User: What is the target?

Reply: It is LSm3, a U6 snRNA-associated Sm-like protein from Sordariomycetes fungi.

User: My binder is a nanobody, numbered sequentially rather than by an antibody scheme.

Target: MADAGEEPHHVSEPLDLVRLLLNEVVFVKLRGDRELKGKLHAYDSHCNLVLGEVEETIYTVDEDDDDDELKTISRKSEMLFVRGDSVVLISPGVPF

Starting binder: QVQLVESGGGLVQAEGSLRLSCLVSGDVSFTYILGWYRQAPGKQREFVARIRHDDDIKYADSVRGRFTISKDNSKKTLYLQMGSLQPEDTAVYYCRLDQSSSYWGQGTQVTVSS

Folding the sequences together gives this model.
Amino acid sequence: MADAGEEPHHVSEPLDLVRLLLNEVVFVKLRGDRELKGKLHAYDSHCNLVLGEVEETIYTVDEDDDDDELKTISRKSEMLFVRGDSVVLISPGVPF
Amino acid sequence: QVQLVESGGGLVQAEGSLRLSCLVSGDVSFTYILGWYRQAPGKQREFVARIRHDDDIKYADSVRGRFTISKDNSKKTLYLQMGSLQPEDTAVYYCRLDQSSSYWGQGTQVTVSS
Repeated sequence: MADAGEEPHHVSEPLDLVRLLLNEVVFVKLRGDRELKGKLHAYDSHCNLVLGEVEETIYTVDEDDDDDELKTISRKSEMLFVRGDSVVLISPGVPF
Repeated sequence: QVQLVESGGGLVQAEGSLRLSCLVSGDVSFTYILGWYRQAPGKQREFVARIRHDDDIKYADSVRGRFTISKDNSKKTLYLQMGSLQPEDTAVYYCRLDQSSSYWGQGTQVTVSS
């Protein structure tokens, strides 16, 4: 979020808005249909991320199912470093 | 714990429409899958449609173009709008939530008469 106190300064990069998500729980979609939920501890200009209290969601399909019974597996990590070239999106998320 | 309650089933004529609802109560994870399944007497339960937390949607081939899945996060409700109903759509319809474990509703009967 650009602040009114920065009137002569312009929000010039999309990552300037990611600063508003620091210390918040974020949803991060990675390449390969990987999804992370965690607290955003840090980021840089290449979208490298440090996330804490991370929960990774992995989608699976049992070969013996009707092919369309999509399931999830959850994996937890206390902290993850995420390479920016793997990041597809960062979002505050929408709880159901 | 999580509870799912379906409603909106009933008797309808062929070519008619019906909207099913599934109210979800309890703690829902940030990432989840909500879906509709159905089971006709003497048949295996079959997939109908699902929607992921990020609005990614898939339909079974047999219902694509006739059914629309949607959700309303503010009401914690999953919907299935069923159009162009045929007698072959007659079944008990179940709501499902998957968030590392699967949760199922009790089902709602849909009967399509010719």

Where is the site?

Reply: It spans target strands carrying F27, E35, Y59 and T72, plus loop residues E69, L70 and P92 through F96. All structures and binding outcomes here are computed, not measured.

User: The starting design is the incumbent. Binder L34 in CDR1 packs against target F96, R50 in CDR2 against L70, and the S100 backbone in CDR3 hydrogen-bonds to T72. Do L34D, R50H and S100I together make the modelled association less stable?

Reply: Yes, much less stable, with no reliable pose. A charge beside the target's phenyl ring may be costly, but the mutations cannot be judged separately.

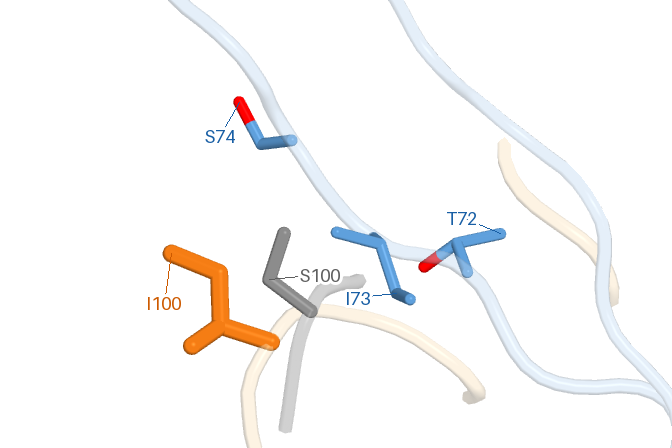
S100I overlaid on the incumbent's pose near target T72, I73 and S74, with the old side chain gray, the new orange and the target blue. The close-ups each come from a single predicted structure, whose polar contacts are dashed; the description keeps to bonds found in a majority of the models.

User: Binder D98 contacts target K71 and hydrogen-bonds to T72's side chain and backbone. Could D98Y boost predicted binding?

Reply: No, it likely reduces binding sharply, and the placement becomes uncertain. A bulky ring probably cannot reproduce the compact carboxylate's hydrogen bonds.

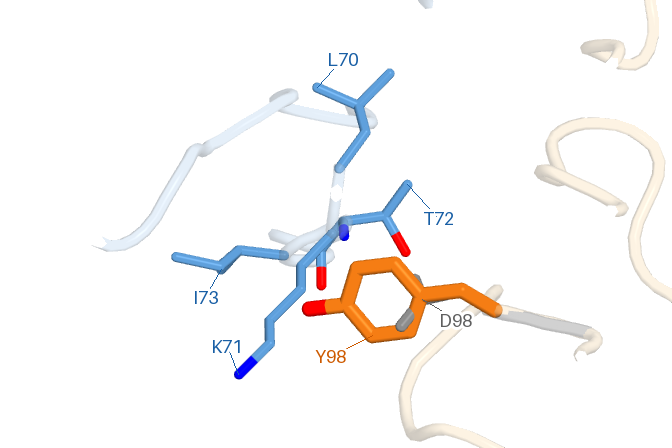
D98Y overlaid on the incumbent's pose near target L70, K71 and T72.

User: Binder T31 touches target T57, R50 touches L70, and K58 forms a salt bridge with D68. Is the T31S, R50K, K58W variant predicted to bind more tightly?

Reply: Yes, more tightly in the model, and it becomes the incumbent. S31 keeps T57 and hydrogen-bonds to target E35, K50 only grazes D68 and L70, and W58 packs against L70. The added hydrogen bond and nonpolar cover may outweigh the lost salt bridge and some lost packing, though no mutation earns individual credit.

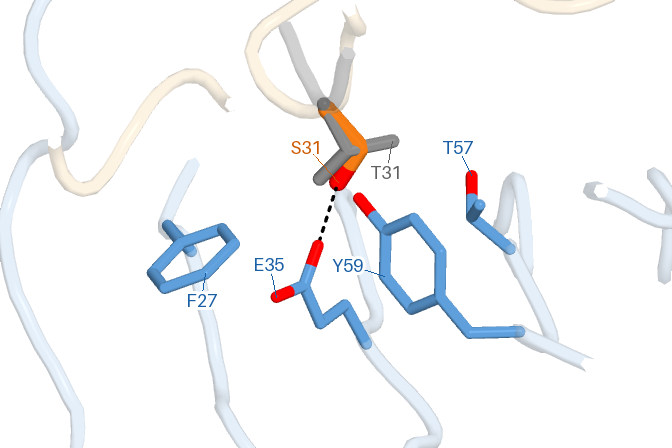
T31S beside target F27, E35, T57 and Y59.

User: Binder F30 contacts target F27, K37, G93 and P95; I33 contacts Y59, L70 and T72; R52 rests on Y59 near K29. Good or bad for predicted binding: F30D, I33Y and R52Y?

Reply: Very bad, with no dependable pose predicted. Charging a largely nonpolar contact or crowding Y59 with rings could each contribute.

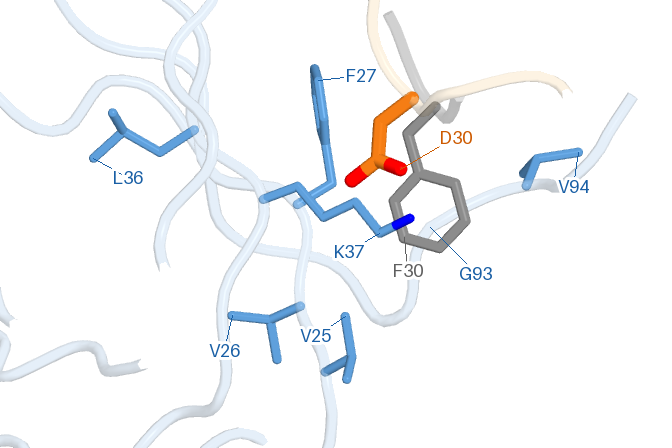
F30D overlaid on the incumbent's pose near target F27, K37 and G93.

User: Does R52Y alone, changing that binder arginine on target Y59, outperform the incumbent in the predictions?

Reply: No, it underperforms badly and finds no convincing pose. Removing a like charge near target K29 might seem helpful, but arginine's long, flexible chain may fit Y59 better.

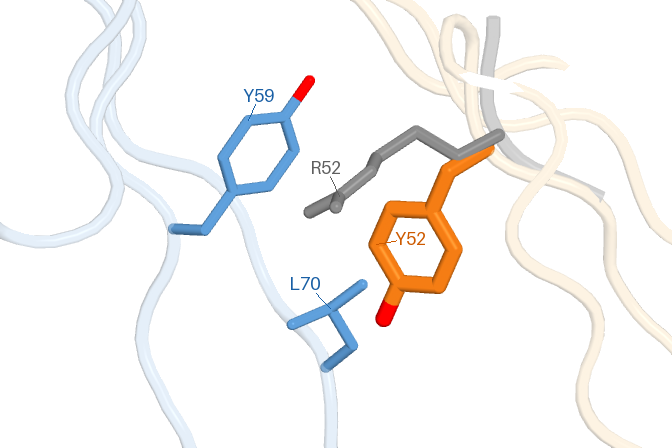
R52Y overlaid on the incumbent's pose near target Y59 and L70.

User: Binder I33 touches target Y59, L70 and T72, L34 touches F96, and D54 has no steady partner. Do I33L, L34Y and D54E strengthen or weaken the modelled complex?

Reply: They weaken it greatly, and the modelled pose shifts. L33 keeps Y59 and L70, Y34 keeps F96, and E54 pairs with target K29 but nears the negative E35. Despite new contacts with target F27 and E69, binder V28 leaves F96 and S31 loses its E35 bond, so the shift may cost more than it gains.

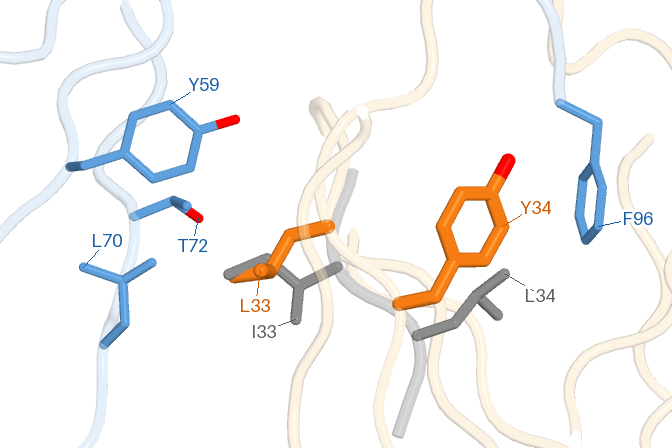
I33L and L34Y beside target Y59, L70, T72 and F96.

User: Binder S29 in CDR1 only brushes target K37 and E55. Does S29P make the predicted association less stable?

Reply: Yes, it is predicted to be less stable. P29 makes no lasting contact, and binder R96 approaches the likewise positive target K71. Proline may constrain the loop unfavorably.

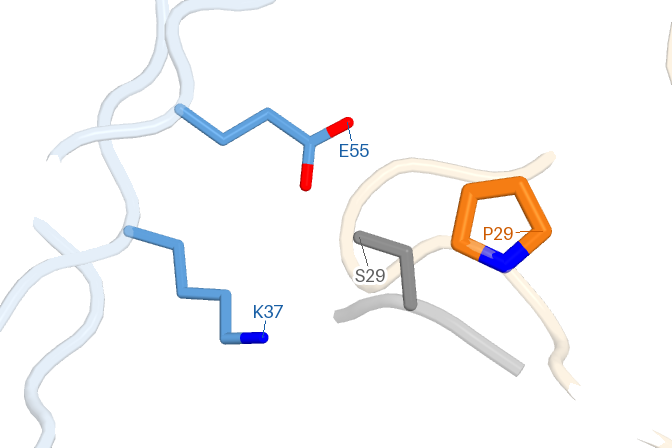
S29P near target K37 and E55.

User: Binder I33 sits against target Y59, L70 and T72. Could I33L alone boost predicted binding?

Reply: Yes, it likely boosts binding, and this variant becomes the incumbent. L33 keeps those partners and adds target K71, while binder K50 gains a salt bridge with E69. Leucine branches farther from the backbone, which may fit better. The earlier loss involving I33L therefore probably arose from L34Y, D54E or the combination.

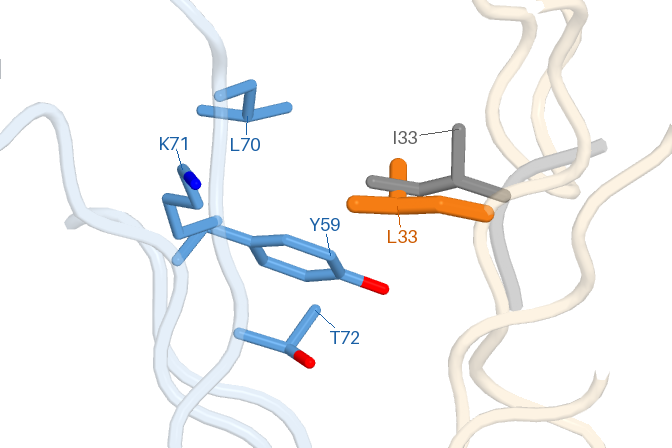
I33L beside target Y59, L70, K71 and T72.

User: Binder V28 packs against target F96. Is the V28L variant predicted to bind more tightly?

Reply: No, modelled binding is far weaker. L28 still touches F96, but binder V24 loses that ring, F30 loses V26, and N73 loses its hydrogen bond to the P95 backbone. The extra bulk probably displaces neighbors.

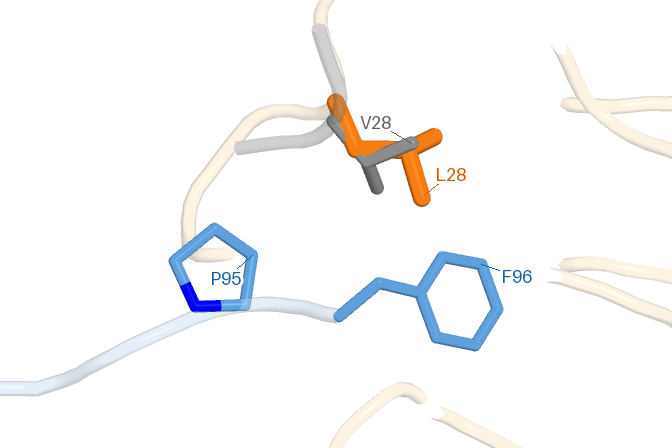
V28L beside target P95 and F96.

User: Binder Y32 contacts target F96, L33 the stretch from L70 to T72 plus Y59, and R52 also Y59. Good or bad for predicted binding: Y32V, L33G and R52P?

Reply: Very bad, with no trustworthy placement predicted. Each shrinks a packing side chain, and glycine and proline may also disturb the loops.

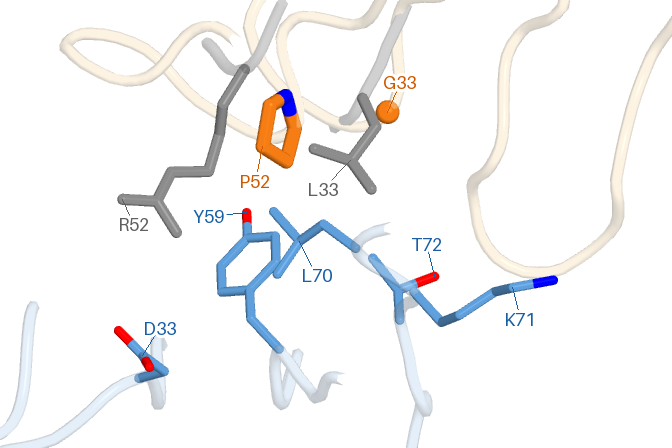
L33G and R52P overlaid on the incumbent's pose near target Y59, L70 and T72.

User: Binder F30 lies against target V26, F27, K37, G93 and V94. Does F30S outperform the incumbent in computed binding?

Reply: No, it underperforms by a wide margin. S30 merely skims target F27 and G93 through P95, and binder N73 loses its P95 bond, although A60 gains contact with target D67. Serine seems too small to fill the ring's place.

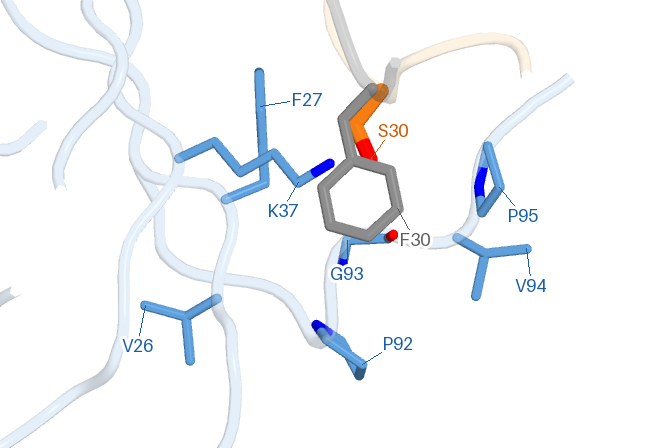
F30S near target V26, F27, K37, G93 and V94.

User: Binder S29 grazes target K37 and E55, K50 pairs with E69 and bonds to the L70 backbone, and S100 now hydrogen-bonds to E55. Do S29V, K50R and S100R strengthen or weaken the predicted complex?

Reply: They weaken it greatly, leaving the predicted pose uncertain. The starting design accommodates R50, so bulk at 29 or 100 may matter, but the cause is unresolved.

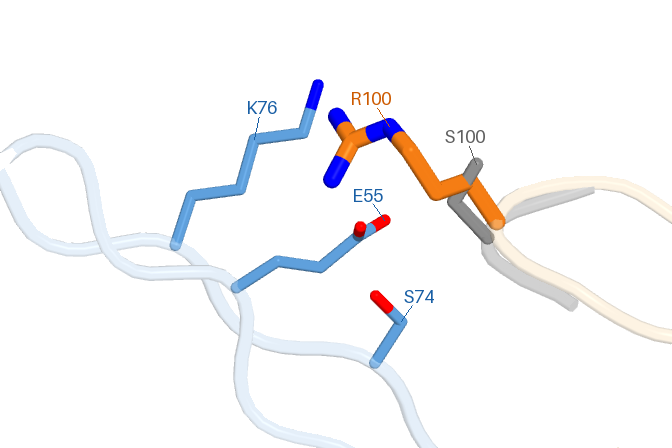
S100R overlaid on the incumbent's pose near target E55, S74 and K76.

User: Binder R52 still rests on target Y59 near K29. Does R52V make the modelled association less stable?

Reply: Yes, far less stable, with no clear pose. Both a small side chain and an aromatic one fare poorly, suggesting arginine's reach or charge matters, though the contacts do not settle why.

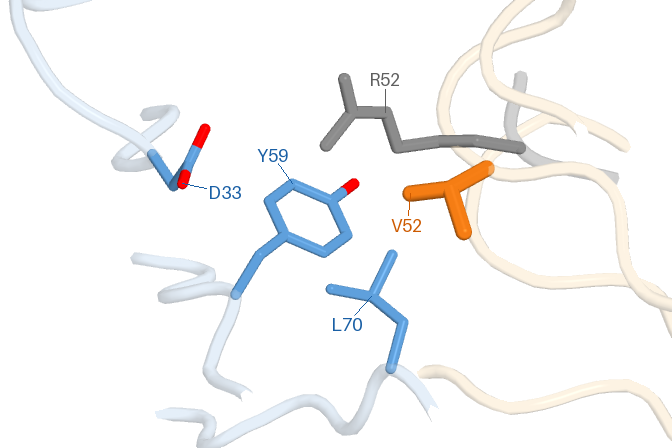
R52V overlaid on the incumbent's pose near target D33, Y59 and L70.

User: Binder F30 covers the patch around target F27, S31 touches T57 and bonds to E35, and K50 holds E69 and L70. Could F30Q, S31W and K50N boost predicted binding?

Reply: No, they likely reduce it severely, and no credible pose emerges. Losing the ring, the hydroxyl or the charge could each be responsible.

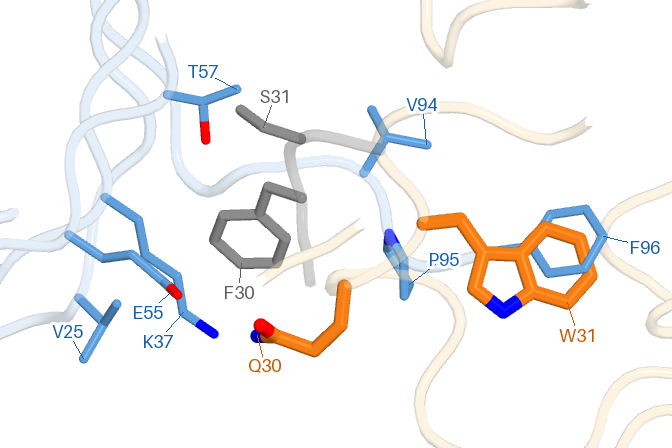
F30Q and S31W overlaid on the incumbent's pose near target K37, T57 and V94.

User: Binder K50 engages target E69 and the L70 backbone. Is the K50Y variant predicted to bind more tightly?

Reply: No, computed binding is much weaker, without a reliable pose. Tyrosine cannot form the salt bridge and may crowd the loop.

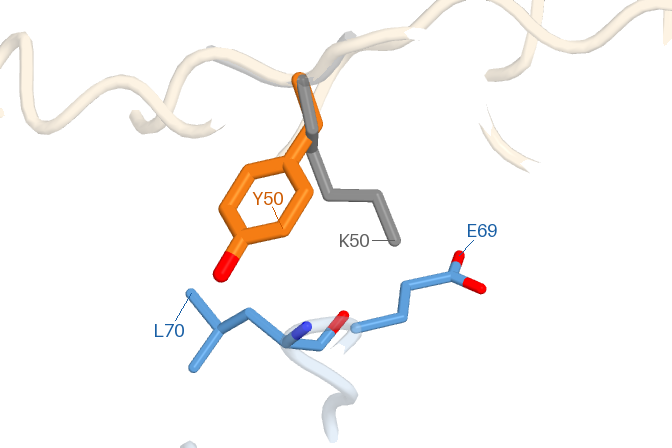
K50Y overlaid on the incumbent's pose near target E69 and L70.

User: Binder Y32 packs against target F96. Good or bad for predicted binding: Y32K?

Reply: Very bad, and the predicted placement is uncertain. A flexible, charged chain probably cannot replace a broad ring against F96.

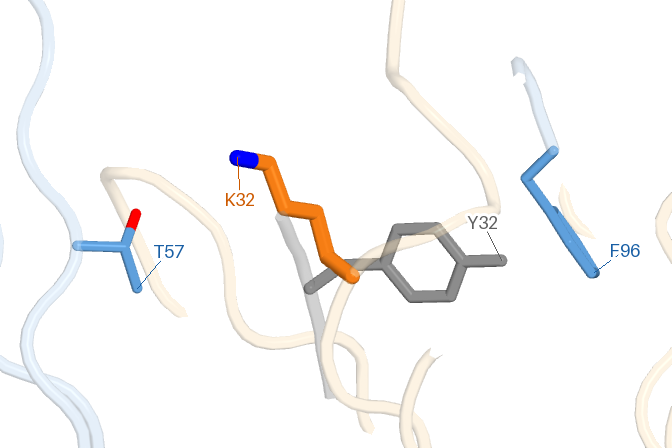
Y32K overlaid on the incumbent's pose near target T57 and F96.

User: Which design is best overall?

Reply: The incumbent carrying T31S, I33L, R50K and K58W. Its predicted binding is far better than the start's, with moderate confidence in the interface.

Final binder: QVQLVESGGGLVQAEGSLRLSCLVSGDVSFSYLLGWYRQAPGKQREFVAKIRHDDDIWYADSVRGRFTISKDNSKKTLYLQMGSLQPEDTAVYYCRLDQSSSYWGQGTQVTVSS

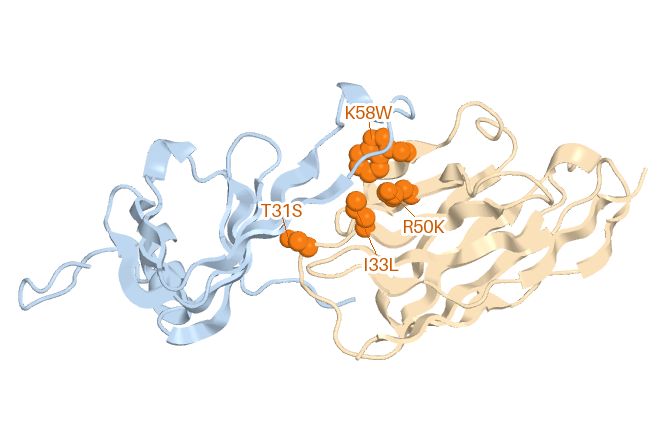
The final complex, with the target pale blue, the binder pale orange and the changed side chains as orange spheres.

User: What does this target want from a binder?

Reply: The predictions favor a snug surround for target F96, including binder V24, V28, Y32 and L34, with N73 bonding to the P95 backbone. They favor phenylalanine at binder 30 against target F27, leucine at 33 against Y59 and L70, lysine at 50 for E69, and arginine at 52 on Y59. Binder H53 and S31 hydrogen-bond to target E35, and W58 covers L70, although S31 and W58 are supported only as part of a combination.

In the binder, the predictions argue against extra bulk at 28, proline at 29, serine at 30, lysine at 32, valine at 52, and tyrosine at 50, 52 or 98.